# Side-chain requirements of a minibinder for an XRE family regulator

The starting design was a helical minibinder of 70 residues, modelled against an XRE family transcriptional regulator from Rhizobiaceae.

Starting design: SEAEEILAEMKTLTEAIVPVAKVMAELGGGDPENDEANAKYNEVDEDFLRRFNPLMLRYMEAKAREAAQQ

Target: MATSKRKKADTDLGTMILRNIAATMERERERRGLNKKELAHLCEMTSPYYLRILDGSANPSLQVITRISTNLKIPLQELMMGQKSGNP

The two are predicted to dock like this:
């Protein structure tokens, strides 16, 4: 298993999860009054990479997604679902 | 509700994976935007998604049933 490719079926759901992440990051950016460069910096990523997340061309690993969750203080489940969980 | 129960399962799964993912990031020692540096942890990502994706589908189906009953 030398390469790290996702199956096509997983890619379709991964696209939905990625859209949820992008929307949540943008909502949080606007809530904090930050521009996109500042938001990317908080998440320890480059501005071009953040823009690729927003347009759906990035494929972030769990490492990246978890770092976004930690740095923005958004629970991982909320980030991936695009909504606040009902219970702790 | 069924949707809320599924959300709770998803929360449990995501909370369990967070410390694993943080260790993977520390051990990777690299640029998170570098696919080559991330490739050695891909099996963990795939295993997580195999568990998470069915829950997300069930959640979407449960929410669709709730909407149809309105």
């Amino acid at each position: 298993m030398a390469t790290s490719k996702r199956k096509k079926a997983d890619t379709d759901l991964g696209t939905m999860i990625l859209r949820n992440i992008a929307a949540t990051m943008e909502r949080e950016r606007e809530r904090r009054g930050l521009n996109k460069k500042e938001l990317a910096h908080l998440c320890e990523m480059t501005s071009p990479y953040y823009l690729r997340i927003l347009d759906g061309s990035a494929n972030p690993s769990l490492q990246v997604i978890t770092r976004i969750s930690t740095n923005l203080k958004i629970p991982l489940q909320e980030l991936m679902m695009g909504q606040k969980s009902g219970n702790p | 509700s069924e949707a809320e129960e599924i959300l709770a399962e998803m929360k449990t799964l995501t909370e369990a994976i967070v410390p694993v993912a943080k260790v993977m990031a520390e051990l990777g020692g690299g640029d998170p935007e570098n696919d080559e540096a991330n490739a050695k942890y891909n099996e963990v990502d795939e295993d997580f998604l195999r568990r998470f994706n069915p829950l997300m589908l069930r959640y979407m189906e449960a929410k669709a049933r709730e909407a149809a009953q309105q």

The binder rested on the target mainly through its first and third helices. Helix 1 ran across target residues Q63, T66, L76, Q77 and M81, while helix 3 covered a hydrophobic surface formed by target L13, M16, I17, L62, M80 and M81. Binder E33 hydrogen-bonded to target T46, and binder D45 to the backbone of target L62.

All structures and outcomes described here were computed, and no affinity was measured. Each variant carried substitutions in the binder and was compared with the current lead from which it was made, initially the starting design.

## 1. T14A

T14A, in helix 1, was predicted to impair binding severely. The threonine had packed against target L76 and Q77, and with alanine the binder could not be placed reliably. A lone methyl group was probably too small for this site.

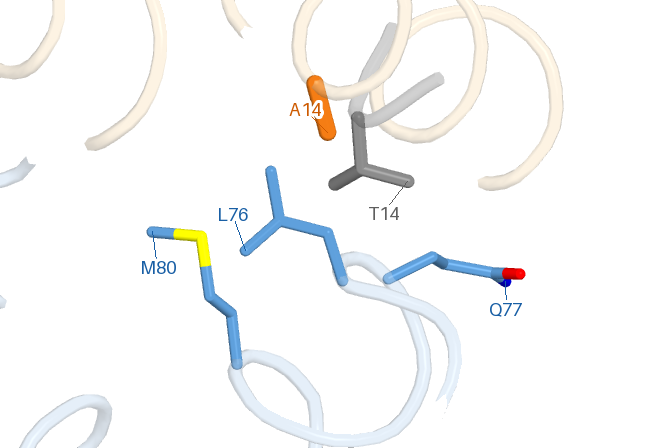
T14A beside target L76, Q77 and M80, with the old side chain gray, the new one orange and target residues blue. Each close-up shows one of several predicted models, with close polar atoms joined by dashes; the discussion ignores those that don't recur across predictions.

## 2. L49S

In helix 3, L49S was predicted to be highly damaging. The leucine had only grazed target I17, yet the variant gave no dependable complex. So slight a contact hardly explained the loss; leucine may instead have supported the binder's own fold.

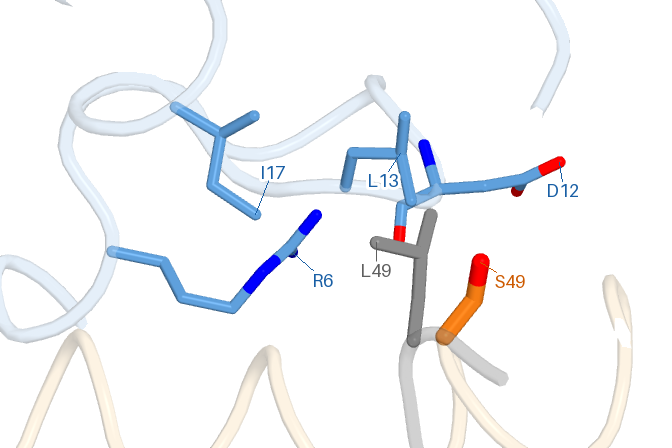
L49S with target R6, D12, L13 and I17.

## 3. F52H

A large loss of binding was predicted for F52H. The phenylalanine, in helix 3, had rested on target I17 and M80, whereas the variant's placement was uncertain. The smaller, more polar histidine ring presumably suited these hydrophobic partners poorly.

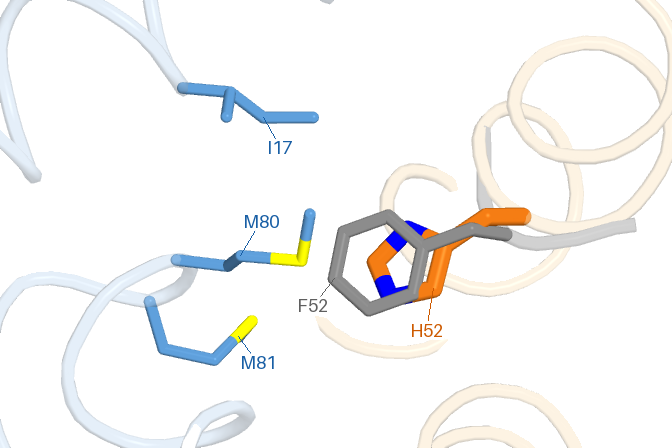
F52H with target I17, M80 and M81.

## 4. N42S

The loop substitution N42S was predicted to be tolerated, without benefit, and was not retained. Neither side chain maintained contact with the target, consistent with a position outside the interface.

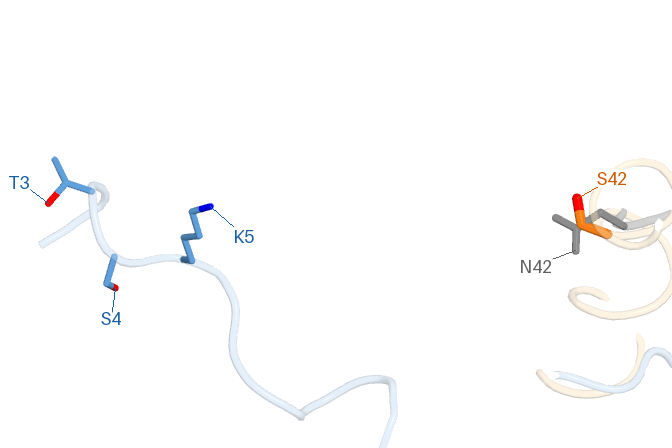
N42S with target T3, S4 and K5.

## 5. L7F

L7F left predicted binding essentially unchanged and was not kept. In helix 1, phenylalanine preserved the leucine's contact with target M81 and also packed against target Q77, to which its backbone hydrogen-bonded. The extra contacts brought no evident advantage.

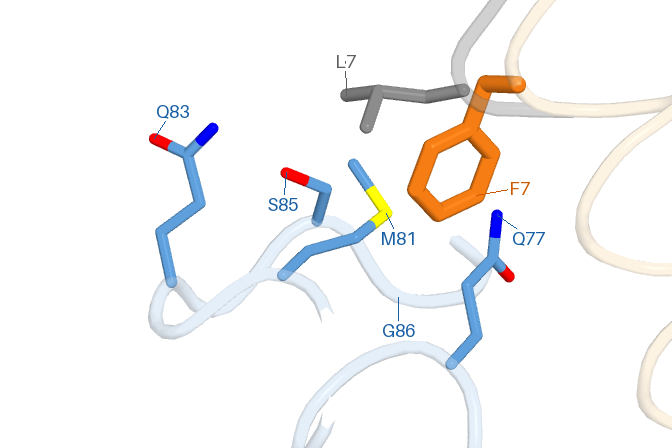
L7F with target Q77, M81 and Q83.

## 6. V18M

V18M was predicted to be neutral, so valine stayed. Both side chains reached from helix 1 to target T66 and L76, suggesting room for a longer, flexible hydrophobic group.

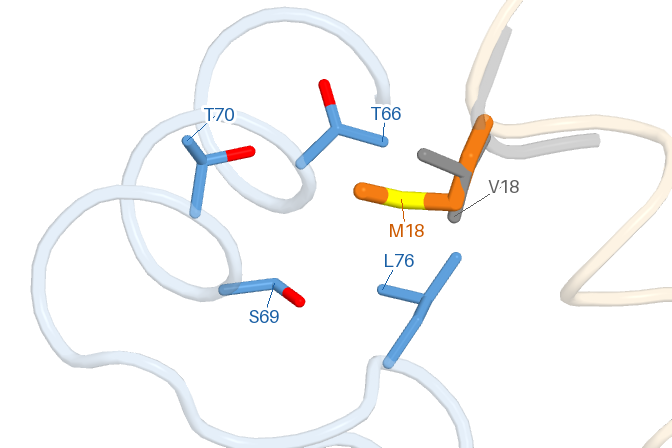
V18M with target T66, S69, T70 and L76.

## 7. E33R

The charge reversal E33R was predicted to impair binding greatly. This loop glutamate had hydrogen-bonded to the side chain and backbone of target T46 and packed against T46 and Y49. No convincing arrangement emerged with arginine, probably because its side chain cannot replace a carboxylate as a hydrogen-bond acceptor.

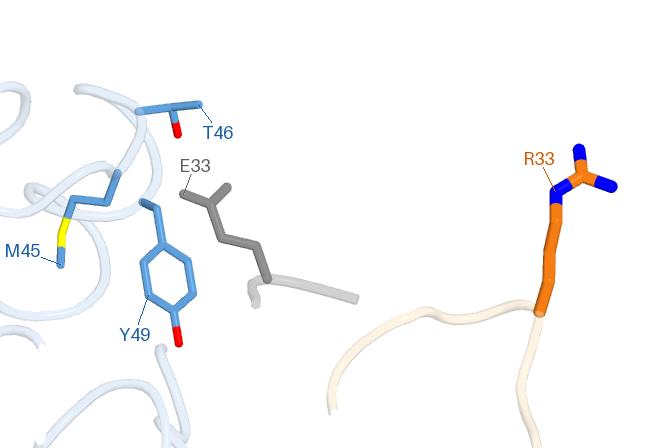
E33R laid onto the earlier design's pose, with target M45, T46 and Y49.

## 8. N53F

N53F was predicted to improve binding, and the variant became the current lead. Asparagine had met only target L13, whereas phenylalanine extended from helix 3 across D10, L13 and G14. The absence of a side chain at G14 plausibly let the ring lie close to the target helix, outweighing the lost contact between binder M56 and target M16.

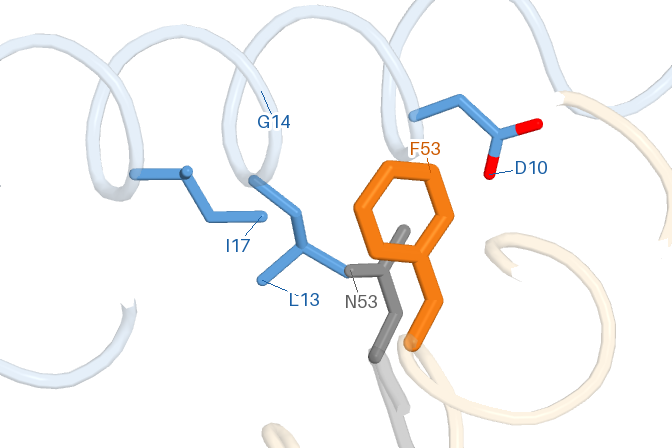
N53F with target D10, L13, G14 and I17.

## 9. F53G

F53G was predicted to be damaging. Glycine gave up the ring's contacts and scarcely reached target L13. New contacts elsewhere, including binder N38 with target S61, apparently did not compensate, and glycine may also have loosened helix 3.

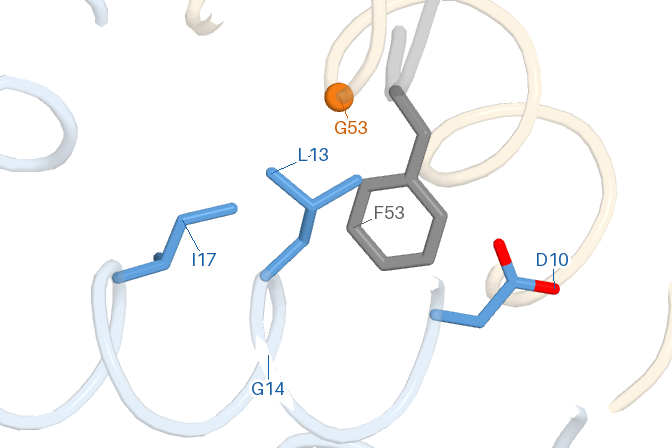
F53G with target D10, L13, G14 and I17.

## 10. L7Y and E46K

Together, L7Y and E46K were predicted to be advantageous, and both were carried forward. Binder L7 had by now only brushed target Q77, whereas tyrosine packed against Q77 and M81. Position 46, in helix 3, made no persistent contact before or after. The contacts pointed towards tyrosine, but neither substitution was tested alone, and an aromatic ring at position 7 had earlier been neutral.

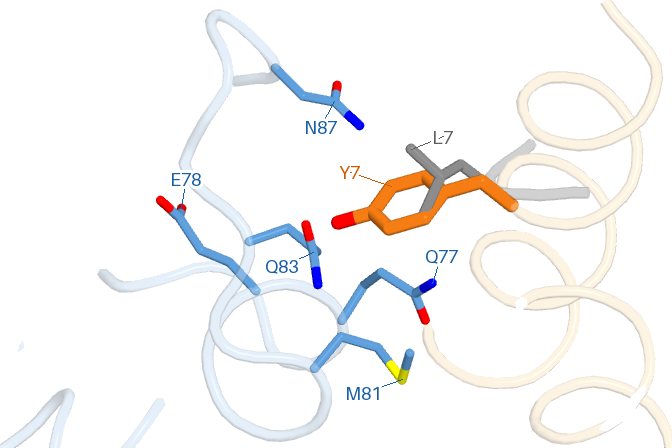
L7Y with target Q77, E78, M81 and Q83.

## 11. T14E

T14E was predicted to be severely damaging. In the current lead, threonine packed against target L76 and Q77 and hydrogen-bonded to Q77; glutamate left the binding mode unresolved. Taken with T14A, this suggested a site fitted to threonine's compact, branched shape and hydroxyl group.

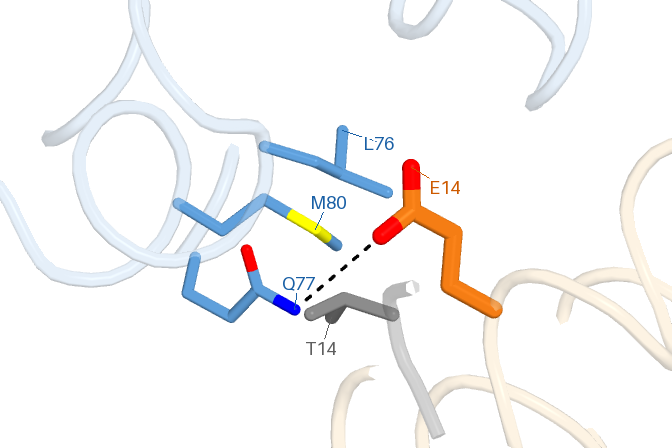
T14E with target L76, Q77 and M80.

## 12. V18I and F52V

Combining V18I with F52V was predicted to impair binding sharply. Binder I18 kept target L76 but lost T66, while binder V52 kept target M80 but lost I17 and M81. Removal of the ring seemed the likelier cause, given F52H and V18M, although the two effects were not separated.

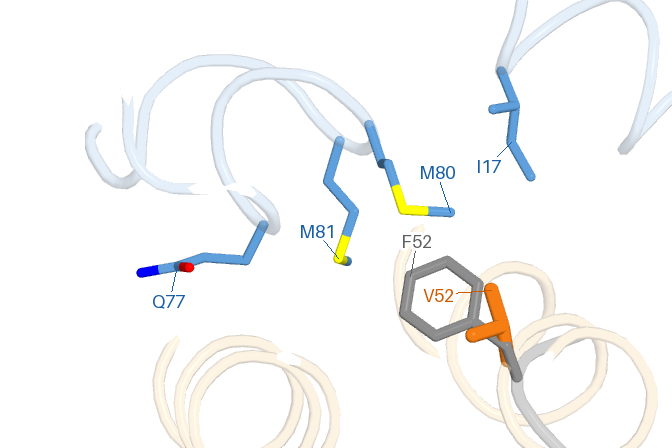
F52V with target I17, Q77, M80 and M81.

## 13. Y7L and F53E

Predicted binding fell steeply with Y7L and F53E. Leucine retained target M81 but not Q77. Glutamate touched target L13 and hydrogen-bonded to the G14 backbone, but no longer packed against D10. A carboxylate near that acidic residue may have been unfavorable, though either substitution could have contributed.

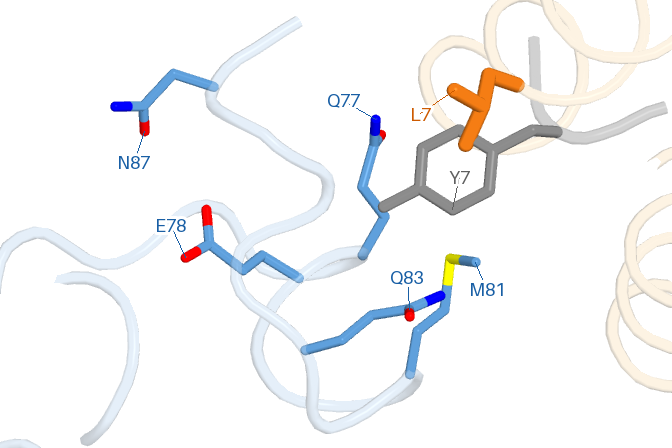
Y7L with target Q77, E78, M81 and Q83.

## 14. M10N and A25H

The helix 1 pair M10N and A25H was predicted to be very damaging. Methionine had lain against target M81 and alanine against target Q63, and the variant could not be docked with confidence. Lost hydrophobic packing and crowding by histidine were both possible causes.

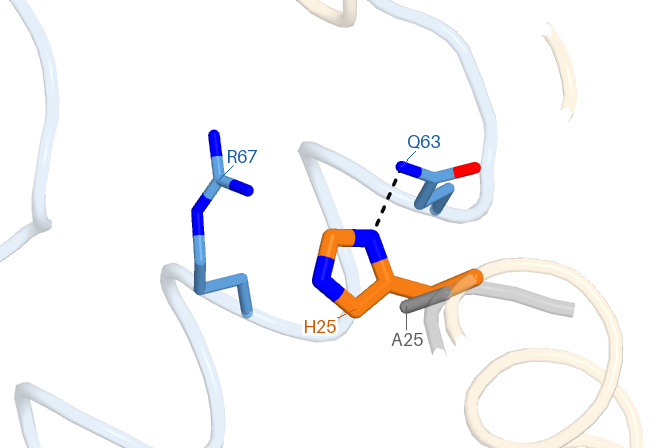
A25H with target Q63 and R67.

## 15. F53W and L57V

F53W with L57V, both in helix 3, was predicted to weaken binding greatly. Despite its size, tryptophan contacted only target L13, losing D10 and G14, and valine lost the leucine's contact with L13. A poorly fitting ring, a shortened neighbor or both may have been responsible.

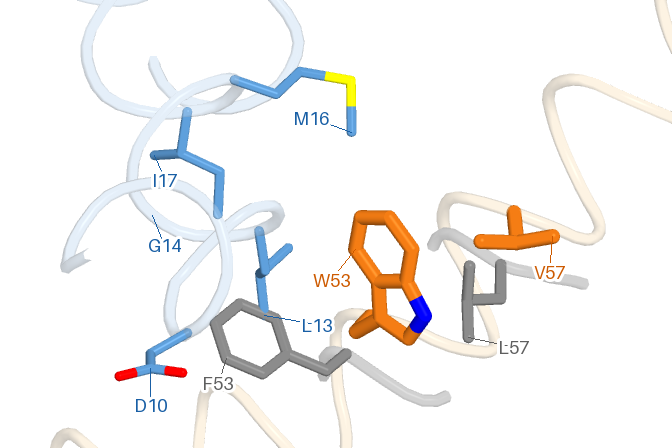
F53W and L57V with target D10, L13, G14, M16 and I17.

## 16. M10N

On its own, M10N was predicted to impair binding heavily. Asparagine still touched target M81 and added packing and a hydrogen bond to Q77, but binder T14 lost its own bond to Q77. A short amide probably replaced methionine's hydrophobic packing poorly. Because M10N alone sufficed for a large loss, the effect of A25H remained unknown.

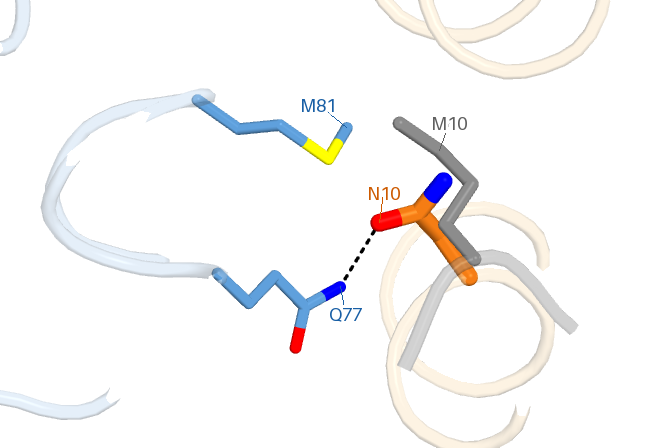
M10N with target Q77 and M81.

## 17. K11D

K11D, in helix 1, was predicted to be strongly damaging. Aspartate kept the lysine's contact with target Q77 and added a hydrogen bond through its own backbone, so the contacts did not explain the result. Reversed charge or aspartate's lower helix propensity may have mattered.

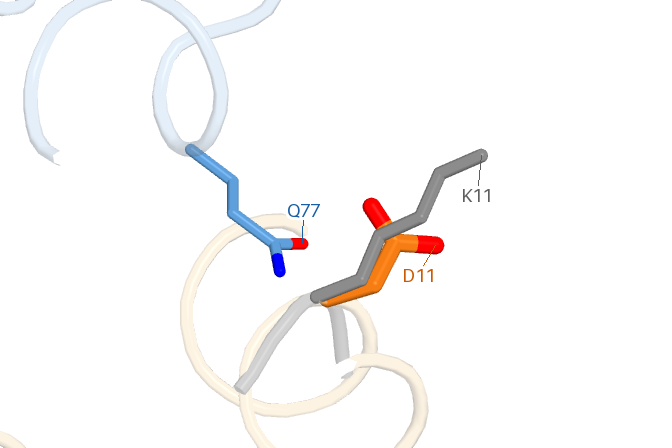
K11D with target Q77.

## 18. F53G

Repeated in the current lead, which now carried Y7 and K46, F53G was predicted to impair binding severely. Packing against target D10, L13 and G14 again dwindled to a marginal contact with L13. Binder Y7 also lost target M81, which may have added to the cost.

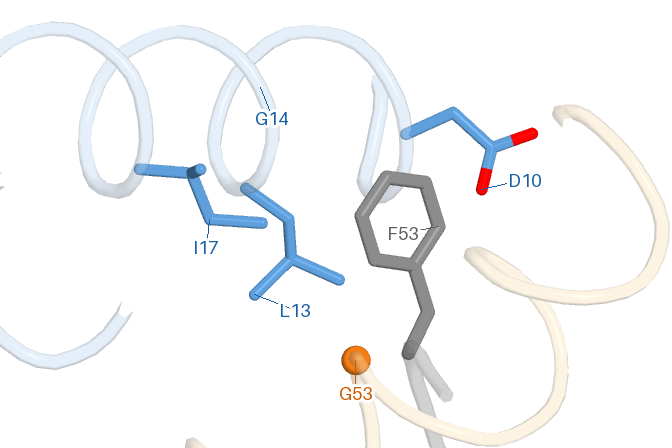
F53G with target D10, L13, G14 and I17.

## 19. M24Q

M24Q was predicted to improve binding and was retained. The helix 1 methionine had only skimmed target Q63, and glutamine made no lasting contact, leaving the gain without a direct explanation. A polar side chain may simply have suited a partly exposed position.

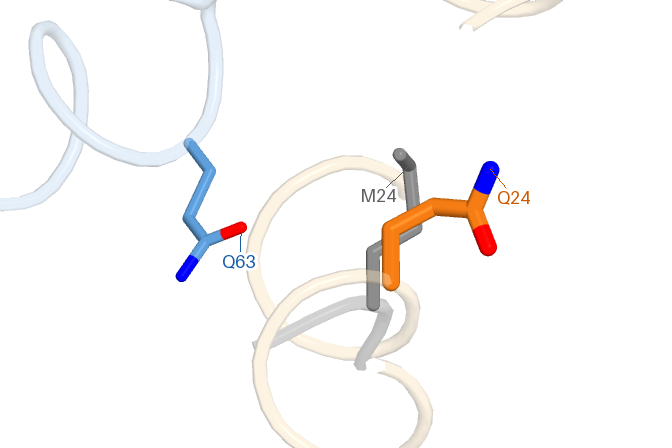
M24Q with target Q63.

## The final design and the target's preferences

The best design carried L7Y, M24Q, E46K and N53F, and was predicted to bind far better than the starting design.

Final design: SEAEEIYAEMKTLTEAIVPVAKVQAELGGGDPENDEANAKYNEVDKDFLRRFFPLMLRYMEAKAREAAQQ

Its confidently modelled interface also included binder D35, in helix 2, which formed a salt bridge with target R52 and hydrogen bonds to target Y49 and the N59 backbone.

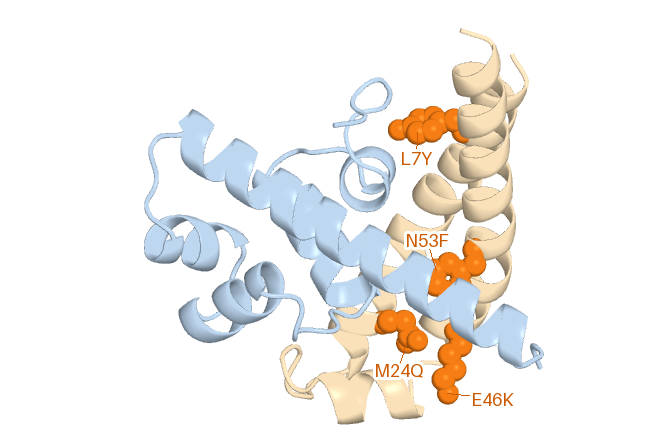
The final complex, with the target pale blue, the binder pale orange and side chains that differ from the start as orange spheres.

On binder helix 3, the predictions favored phenylalanine at position 52, against target I17, M80 and M81, and at position 53, against target D10 and L13, with leucine preserved at 49. On helix 1, they favored methionine at 10 against target M81, lysine over aspartate at 11, and threonine at 14 against target L76 and Q77. Position 18 accepted either valine or methionine, glutamine was preferred at 24, and tyrosine at 7 was supported only by paired substitutions. In the loop, glutamate at 33 supplied the favored hydrogen-bond acceptor for target T46.

The predictions argued against shrinking the hydrophobic anchors or making them polar, replacing binder T14 with a smaller or charged residue, and reversing the charge at binder positions 11 or 33. An added hydrogen bond was not in itself a sign of better predicted binding.